Nanobody designs against S-adenosylmethionine decarboxylase proenzyme

Target sequence: MKKVLGEHLIIELYNCDPKILNNKDEIETILKKAAVESGSTVVGSVSHKFSPQGVSVATLIAESHLAIHTWPEHRYAAVDIFTCGDEADPSEAYRYIKDALKAEGWYVREMQRGLHSIQSDRLYLKL

Starting nanobody (numbered sequentially along the chain, as is the target): QVQLVESGGSLVQPGGSLRLSCAASGRTKSIVVMGWFRQAPGKEREFVAAIFWLSGGTNYADSAKGRFTLSRDNTKNTVYLQMNSLKPDDTAVYYCAADTVDGTEGSLYDLRYWGQGTQVTVSS

Predicted starting complex, target first:
């Protein structure tokens, strides 16, 4: 049982579908659906398509955020998923995004956030 | 734990067709990808095809494109490889493989869970 405020996934997606990676509206939809899959509530979203290619999306959720930056020319996406609370499962958002982009390779780091602020008598984090 | 069982391997003539099946059991809810690999005698195992579990999107090796079709049955946790226009070079043991969401890293070409294999022989 972990006593943290949130969970942050830092994700590398390799050899994704470059047509999807370069589609701003589709990427934004993917992040909103991924948020729902994690049990999160979408609050708002901003997106931008770069010239000549590439998309960035940040989706604000009640439980924190999802963000993605794409490089279609490298078939690569950098994704981060930050969820707070006990009910959100960021791995479900990750699963959805990986599948939707047709990623052929993946790497994930997980960071627990807010460990110090929850454990007031903390043997693990005495500073 | 995911367990995979292949079936449908057989002897066929060149130009013939076969359908391979792979049934998944165990913690199947976490599957993200399933696919097929093959290994001919004296050769390294090579990628054939894979399907992304949620979307149904597929990826094929060049040697399989246009001849092989990967499909799935959502209700049975089963994937099928329909192999048409078979050639002697397709002779191999065919392995089903899968990966799950809980891995920290992975590749479509290097999956964690493997079946025992089914023999396909294409011979006159």
């Amino acid at each position: 049982m972990k006593k943290v405020l949130g969970e942050h996934l830092i994700i590398e997606l390799y050899n994704c579908d470059p047509k999807i990676l370069n589609n701003k509206d589709e990427i934004e939809t993917i992040l909103k659906k991924a948020a729902v899959e994690s049990g999160s509530t979408v609050v708002g979203s901003v997106s931008h398509k770069f010239s000549p290619q590439g998309v960035s999306v940040a989706t604000l959720i009640a439980e924190s955020h999802l963000a993605i930056h794409t490089w279609p020319e490298h078939r690569y996406a950098a994704v981060d998923i930050f969820t707070c609370g006990d009910e959100a499962d960021p791995s479900e958002a990750y699963r959805y995004i990986k599948d939707a982009l047709k990623a052929e390779g993946w790497y994930v780091r997980e960071m627990q956030r807010g460990l110090h602020s929850i454990q007031s008598d903390r043997l693990y984090l005495k500073l | 734990q995911v367990q995979l069982v292949e079936s449908g391997g057989s002897l066929v003539q060149p130009g013939g067709s076969l359908r391979l099946s792979c049934a998944a059991s165990g913690r199947t809810k976490s599957i993200v990808v399933m696919g097929w690999f093959r290994q001919a005698p004296g050769k390294e195992r090579e990628f054939v095809a894979a399907i992304f579990w949620l979307s149904g999107g597929t990826n094929y090796a060049d040697s399989a494109k246009g001849r092989f079709t990967l499909s799935r049955d959502n209700t049975k946790n089963t994937v099928y490889l329909q192999m048409n226009s078979l050639k002697p070079d397709d002779t191999a043991v065919y392995y089903c493989a899968a990966d799950t969401v809980d891995g920290t890293e992975g590749s479509l070409y290097d999956l964690r869970y493997w079946g025992q294999g089914t023999q396909v022989t294409v011979s006159s």

All structures and mutation effects here are computed rather than measured, coming from a prediction model and its rating of the interface.

Design 1. E105→A is made in CDR3 of the starting nanobody, which serves as the template until a design improves on it. Predicted affinity decreases. The binder's E105 lies against target Y107, and alanine still touches that ring, while the neighbouring binder residue T104 picks up a contact with it as well. No contact partner is lost, so the reason is not obvious. The longer glutamate side chain may simply cover the tyrosine better than a methyl group can.

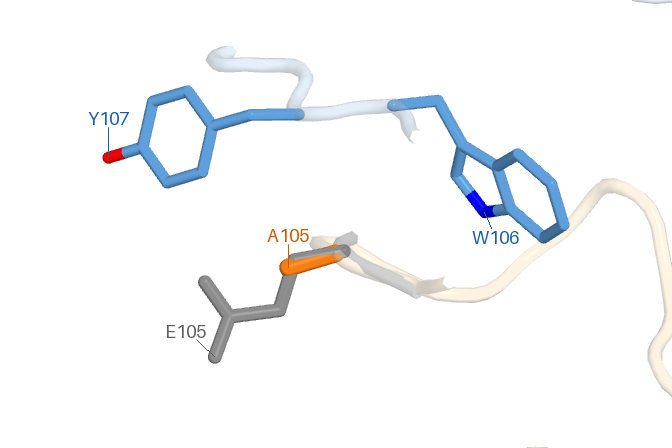
E105→A beside target W106 and Y107, with the old side chain in gray, the new one in orange and target residues in blue. These views use one predicted model apiece and draw its polar contacts as dashes; some don't hold up in repeat predictions, and the text doesn't count them.

Design 2. T104→N, also in CDR3, gives what is expected to be a much weaker binder. In the template, the backbone of T104 forms a hydrogen bond with the backbone of V108 in a target strand. The variant cannot be placed on the target with confidence. Asparagine has the same backbone groups available, so the cause is probably indirect: β-branched threonine favors the extended shape needed to pair with a strand, whereas asparagine is more at home in turns.

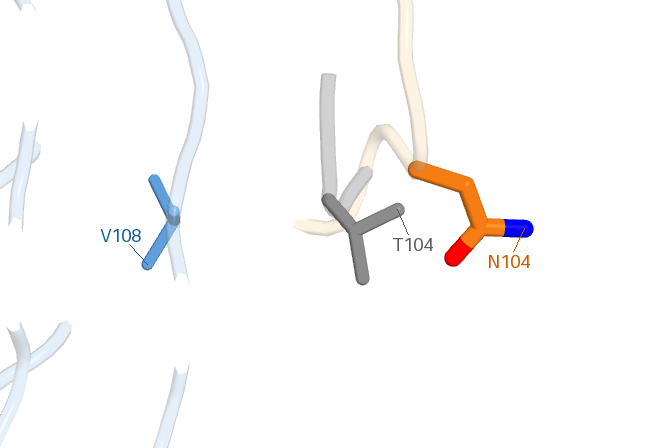
T104→N near target V108, with the variant laid onto the template's pose.

Design 3. With F52→I in CDR2, the predicted effect is strongly negative. The binder's phenylalanine rests on target K102 and A103, in the loop between the helix and the strand at this site. With isoleucine, no reliable binding arrangement emerges. Both side chains are hydrophobic, which suggests that shape and reach matter here. A flat ring can lie along the aliphatic part of a lysine in a way that a shorter, branched side chain may not.

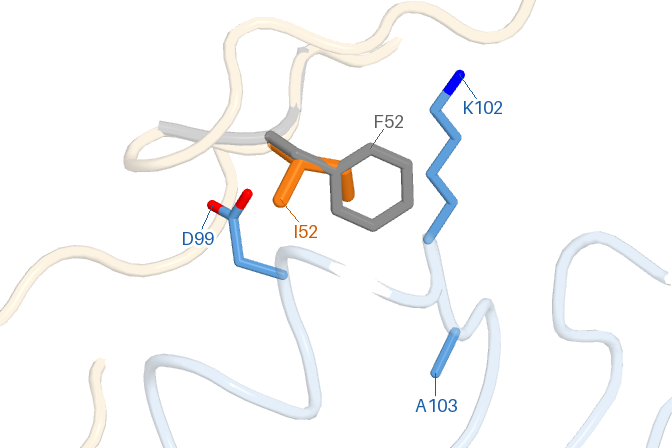
F52→I overlaid on the template's pose, with target D99, K102 and A103.

Design 4. The CDR2 mutation L54→N is far inferior by the score. L54 sits against R95, Y96 and D99 on the target helix, and its backbone is hydrogen-bonded to target D99. The position of the asparagine variant on the target is uncertain. Asparagine is close to leucine in size, but it brings a polar amide to a surface offering an aromatic ring and the carbon stem of an arginine. Loss of hydrophobic packing is the likely cost.

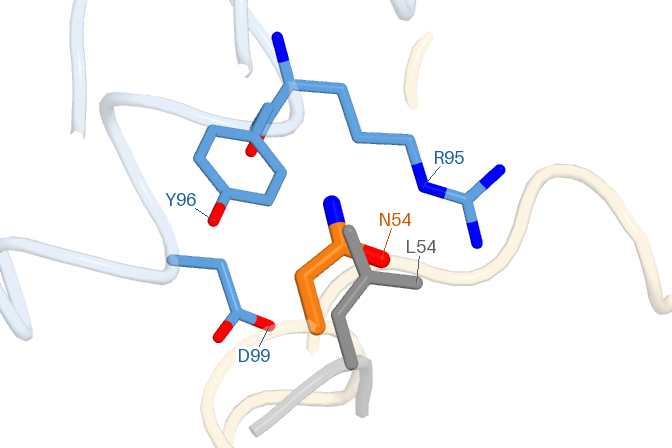
L54→N superimposed on the template's pose, next to target R95, Y96 and D99.

Design 5. S30→R changes CDR1, and predicted affinity increases. The binder's serine only grazes target R95, whereas arginine reaches target E92 on the same helix and forms a salt bridge. The gain plausibly comes from giving a nearly idle position a long, positively charged side chain within range of an acidic partner. This design becomes the template, and R30 is carried forward.

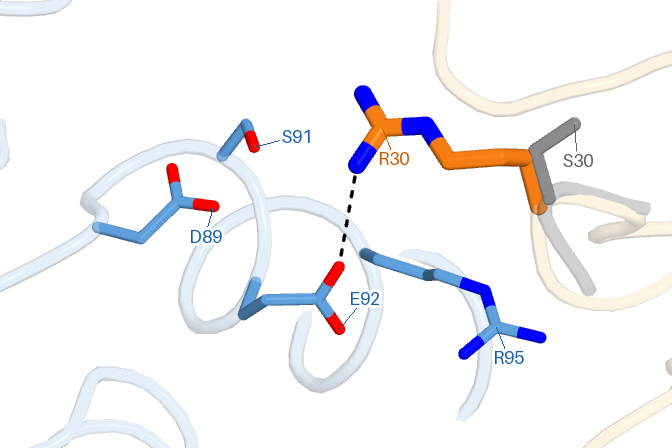
S30→R with target D89, S91, E92 and R95.

Design 6. After S55→R in CDR2, predicted affinity is lower than the template's. S55 engages target D99 through both its backbone and its hydroxyl group. Arginine keeps the backbone hydrogen bond and lies against target D99 and A100, and binder F52 gains a contact with that aspartate too. However, the side-chain hydrogen bond disappears and no salt bridge replaces it. The added packing apparently does not make up for a short, well-placed hydroxyl, so S55 stays.

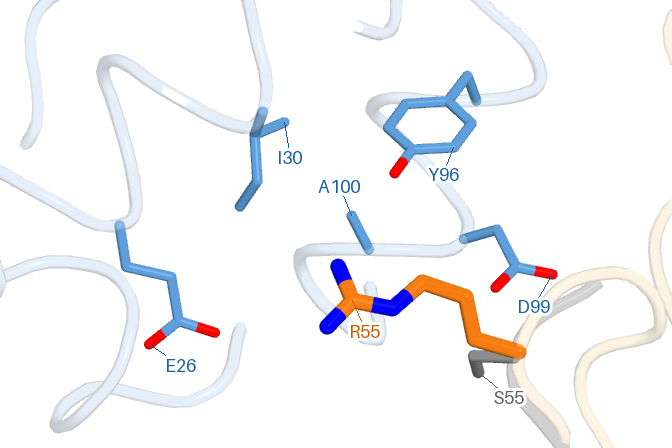
S55→R among target residues including Y96, D99 and A100.

Design 7. V101→W in CDR3 causes a sharp decrease in predicted affinity. The binder's valine nestles against Y94 and R95 of the target helix, while the tryptophan variant has no dependable modelled position. An indole ring could in principle stack on either residue, but it is much larger than valine. It probably does not fit the space available when the rest of the interface is in contact.

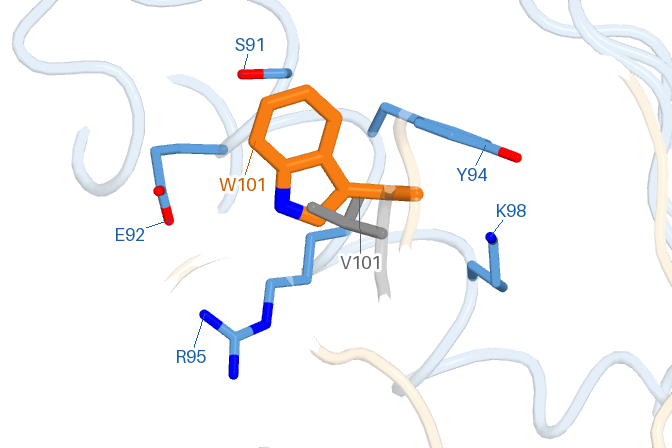
V101→W with target S91, E92, Y94, R95 and K98.

Design 8. L54→S is expected to make a far weaker binder. As with asparagine at this CDR2 position, the complex is no longer predicted with confidence, so the leucine's packing on target R95, Y96 and D99 has no identifiable replacement. Two polar residues of different sizes now give the same result. This supports the idea that this face of the helix needs a substantial nonpolar side chain.

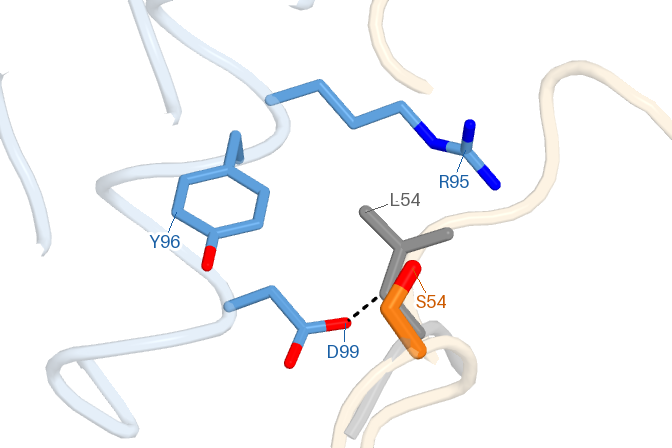
L54→S beside target R95, Y96 and D99.

Design 9. For L108→R in CDR3, the predicted effect is large and negative. The binder's L108 pairs backbone to backbone with target E104 and also packs against that residue. Arginine might seem a natural partner for a glutamate, yet the variant does not settle into a convincing complex. The position probably needs a compact hydrophobic group beside the paired backbones more than it needs a complementary charge.

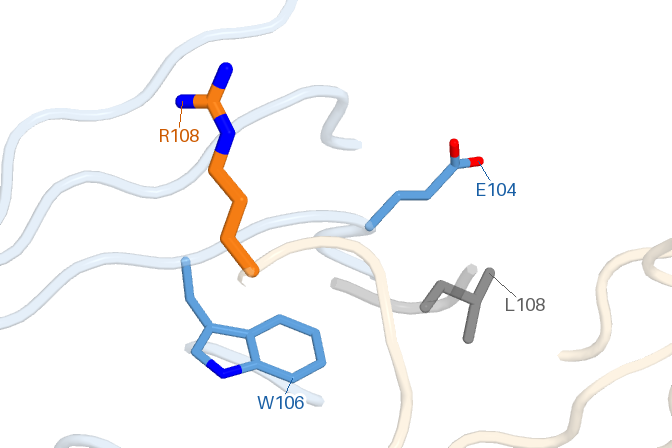
L108→R placed on the template's pose, near target E104 and W106.

Design 10. G106→E, in the same loop, is greatly inferior by the score. The binder's G106 makes a main-chain hydrogen bond with target W106, between those made by binder T104 and L108. How the glutamate variant would dock is unresolved. Glycine takes up minimal room and can adopt backbone angles that other residues find difficult, and either property could be what lets CDR3 run so close to the target strand.

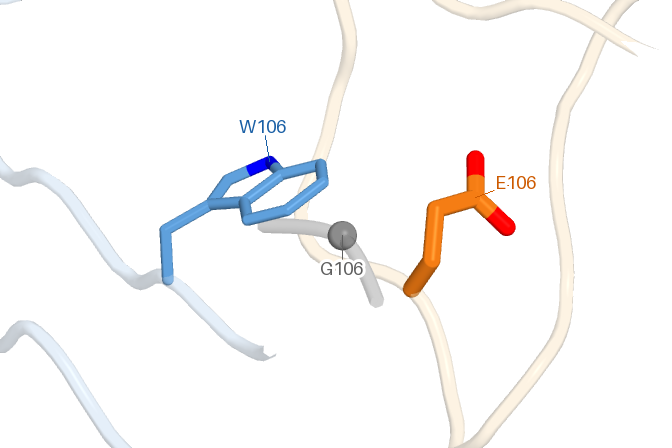
G106→E laid onto the template's pose, next to target W106.

Design 11. G57→S in CDR2 is superior to the template by the score. Glycine makes only marginal contact with target K102, and the same is true of serine, so the contacts do not explain the improvement. One possibility is that serine makes the loop less flexible and steadies the nearby binder residues 52 to 55. The design becomes the new template, carrying both R30 and S57.

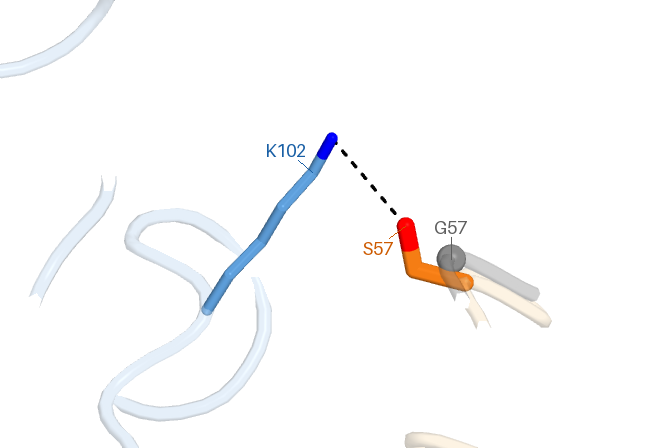
G57→S near target K102.

Design 12. With V101→Y in CDR3, predicted affinity is much lower. In the current template, the valine touches target S91 as well as Y94 and R95. Tyrosine, like tryptophan earlier, leaves the binding arrangement in doubt. Since both aromatic replacements give this result, the simplest reading is that the space against the helix suits a small hydrophobic side chain and cannot take a large ring.

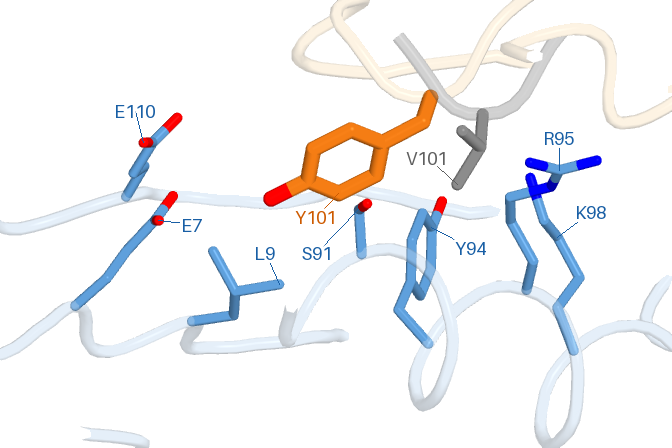
V101→Y surrounded by target residues including S91, Y94, R95 and K98.

Design 13. S55→A in CDR2 brings a large decrease in predicted affinity. Alanine retains the backbone hydrogen bond to target D99 but has no hydroxyl to make the side-chain one. Because the mutation removes so little else, it points to that hydrogen bond as an important part of the interface. Arginine loses the same bond in design 6 with a milder penalty, perhaps because its extra packing partly compensates.

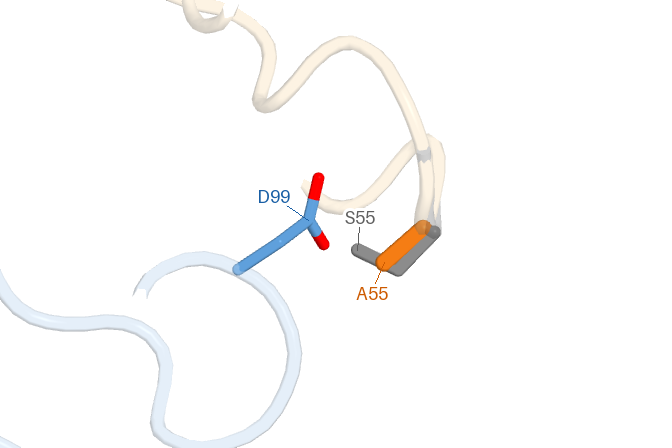
S55→A beside target D99.

Design 14. The CDR3 variant G106→V is expected to bind far more weakly than the template. The glycine's backbone bond to target W106 has no confirmed counterpart, since the variant's placement is unreliable. A hydrophobic side chain thus does no better here than the charged glutamate. That argues against charge as the main problem and suggests that the position needs glycine's small size or backbone freedom.

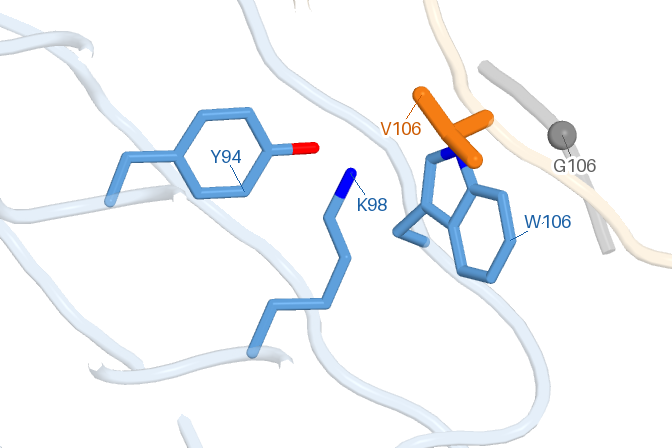
G106→V overlaid on the template's pose, with target Y94, K98 and W106.

Design 15. Y109→R in CDR3 leaves predicted affinity essentially unchanged. The binder's tyrosine packs against target E104 and is hydrogen-bonded to it, while arginine makes no persistent contact with the target, despite the nearby negative charge. The tyrosine's interactions therefore seem to contribute little, possibly because binder N59 and L108 also hold target E104 in the template. With nothing gained, Y109 is retained.

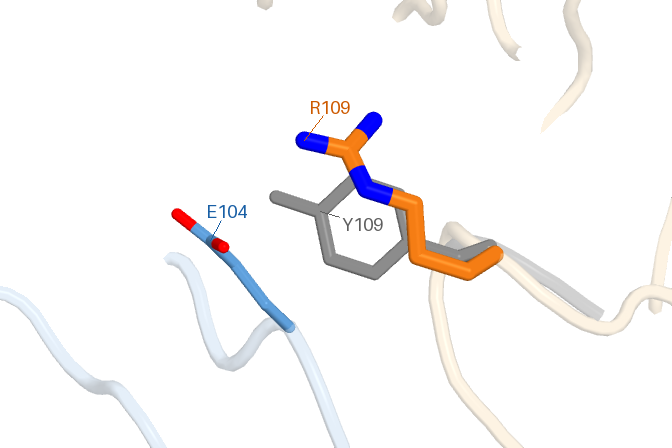
Y109→R near target E104.

Design 16. L108→I in CDR3 has a positive predicted effect. Isoleucine preserves both the backbone hydrogen bond and the packing with target E104, and it adds a contact with target W106. Moving the branch closer to the backbone seems to present the same hydrophobic bulk more favorably to the tryptophan, and β-branching may also suit the strand-like pairing. I108 joins R30 and S57 in the template.

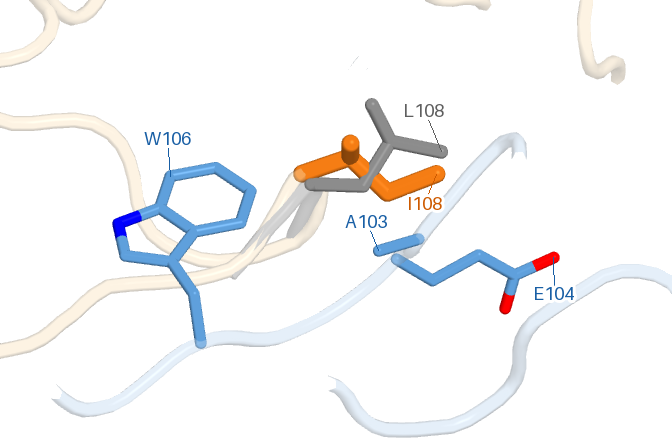
L108→I with target A103, E104 and W106.

Design 17. I108→H makes predicted affinity fall steeply. Isoleucine lies against target E104 and W106, but the histidine variant yields no trustworthy model of the complex. Its flat, polar ring is presumably a poor substitute for a branched aliphatic group. Together with the arginine result, this suggests that the position favors nonpolar packing over side chains that could offer the glutamate a polar partner.

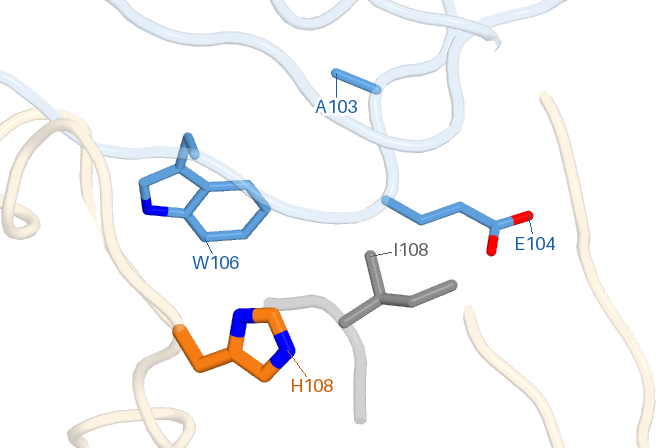
I108→H superimposed on the template's pose, with target A103, E104 and W106.

The best design overall is design 16, which carries S30→R + G57→S + L108→I. It is far superior to the starting nanobody by the score, and its interface is predicted with confidence. In this model, binder R30 forms salt bridges with target D89 and E92 and a hydrogen bond with target S91, while binder S57 packs against target K102.

Final sequence: QVQLVESGGSLVQPGGSLRLSCAASGRTKRIVVMGWFRQAPGKEREFVAAIFWLSGSTNYADSAKGRFTLSRDNTKNTVYLQMNSLKPDDTAVYYCAADTVDGTEGSIYDLRYWGQGTQVTVSS

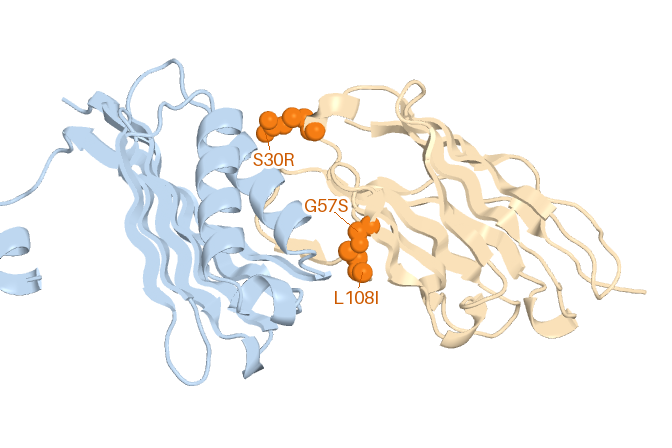
The final complex, with the target in pale blue, the binder in pale orange and the side chains that differ from the start as orange spheres.

The predictions favor a binder that holds both the target helix, from S91 to D99, and the strand from E104 to V108. On the helix, they favor a positive side chain at binder position 30 that reaches target D89 and E92, a small hydrophobic valine at 101 against target Y94 and R95, and a leucine at 54 over target R95 and Y96. A serine hydroxyl at binder position 55 is preferred for bonding to target D99. Backbone hydrogen bonds from binder K29 and I31 to target R95, and from binder W53, L54 and S55 to target D99, complete this side. At the connecting target loop, the binder does best with an aromatic ring at 52 and with serine rather than glycine at 57.

Along the strand, the predictions favor backbone pairing through threonine at binder position 104, glycine at 106 and a branched aliphatic residue at 108, where isoleucine is the best of those tried. Glutamate is preferred to alanine at binder position 105, while 109 tolerates arginine. The changes to avoid in the binder are large rings at 101, polar residues at 54 or 108, added side chains at 106, loss of the hydroxyl at 55, isoleucine at 52 and asparagine at 104. An acidic target residue nearby is not enough reason to add arginine, which is predicted to help only at position 30, where it forms a salt bridge without displacing an important contact.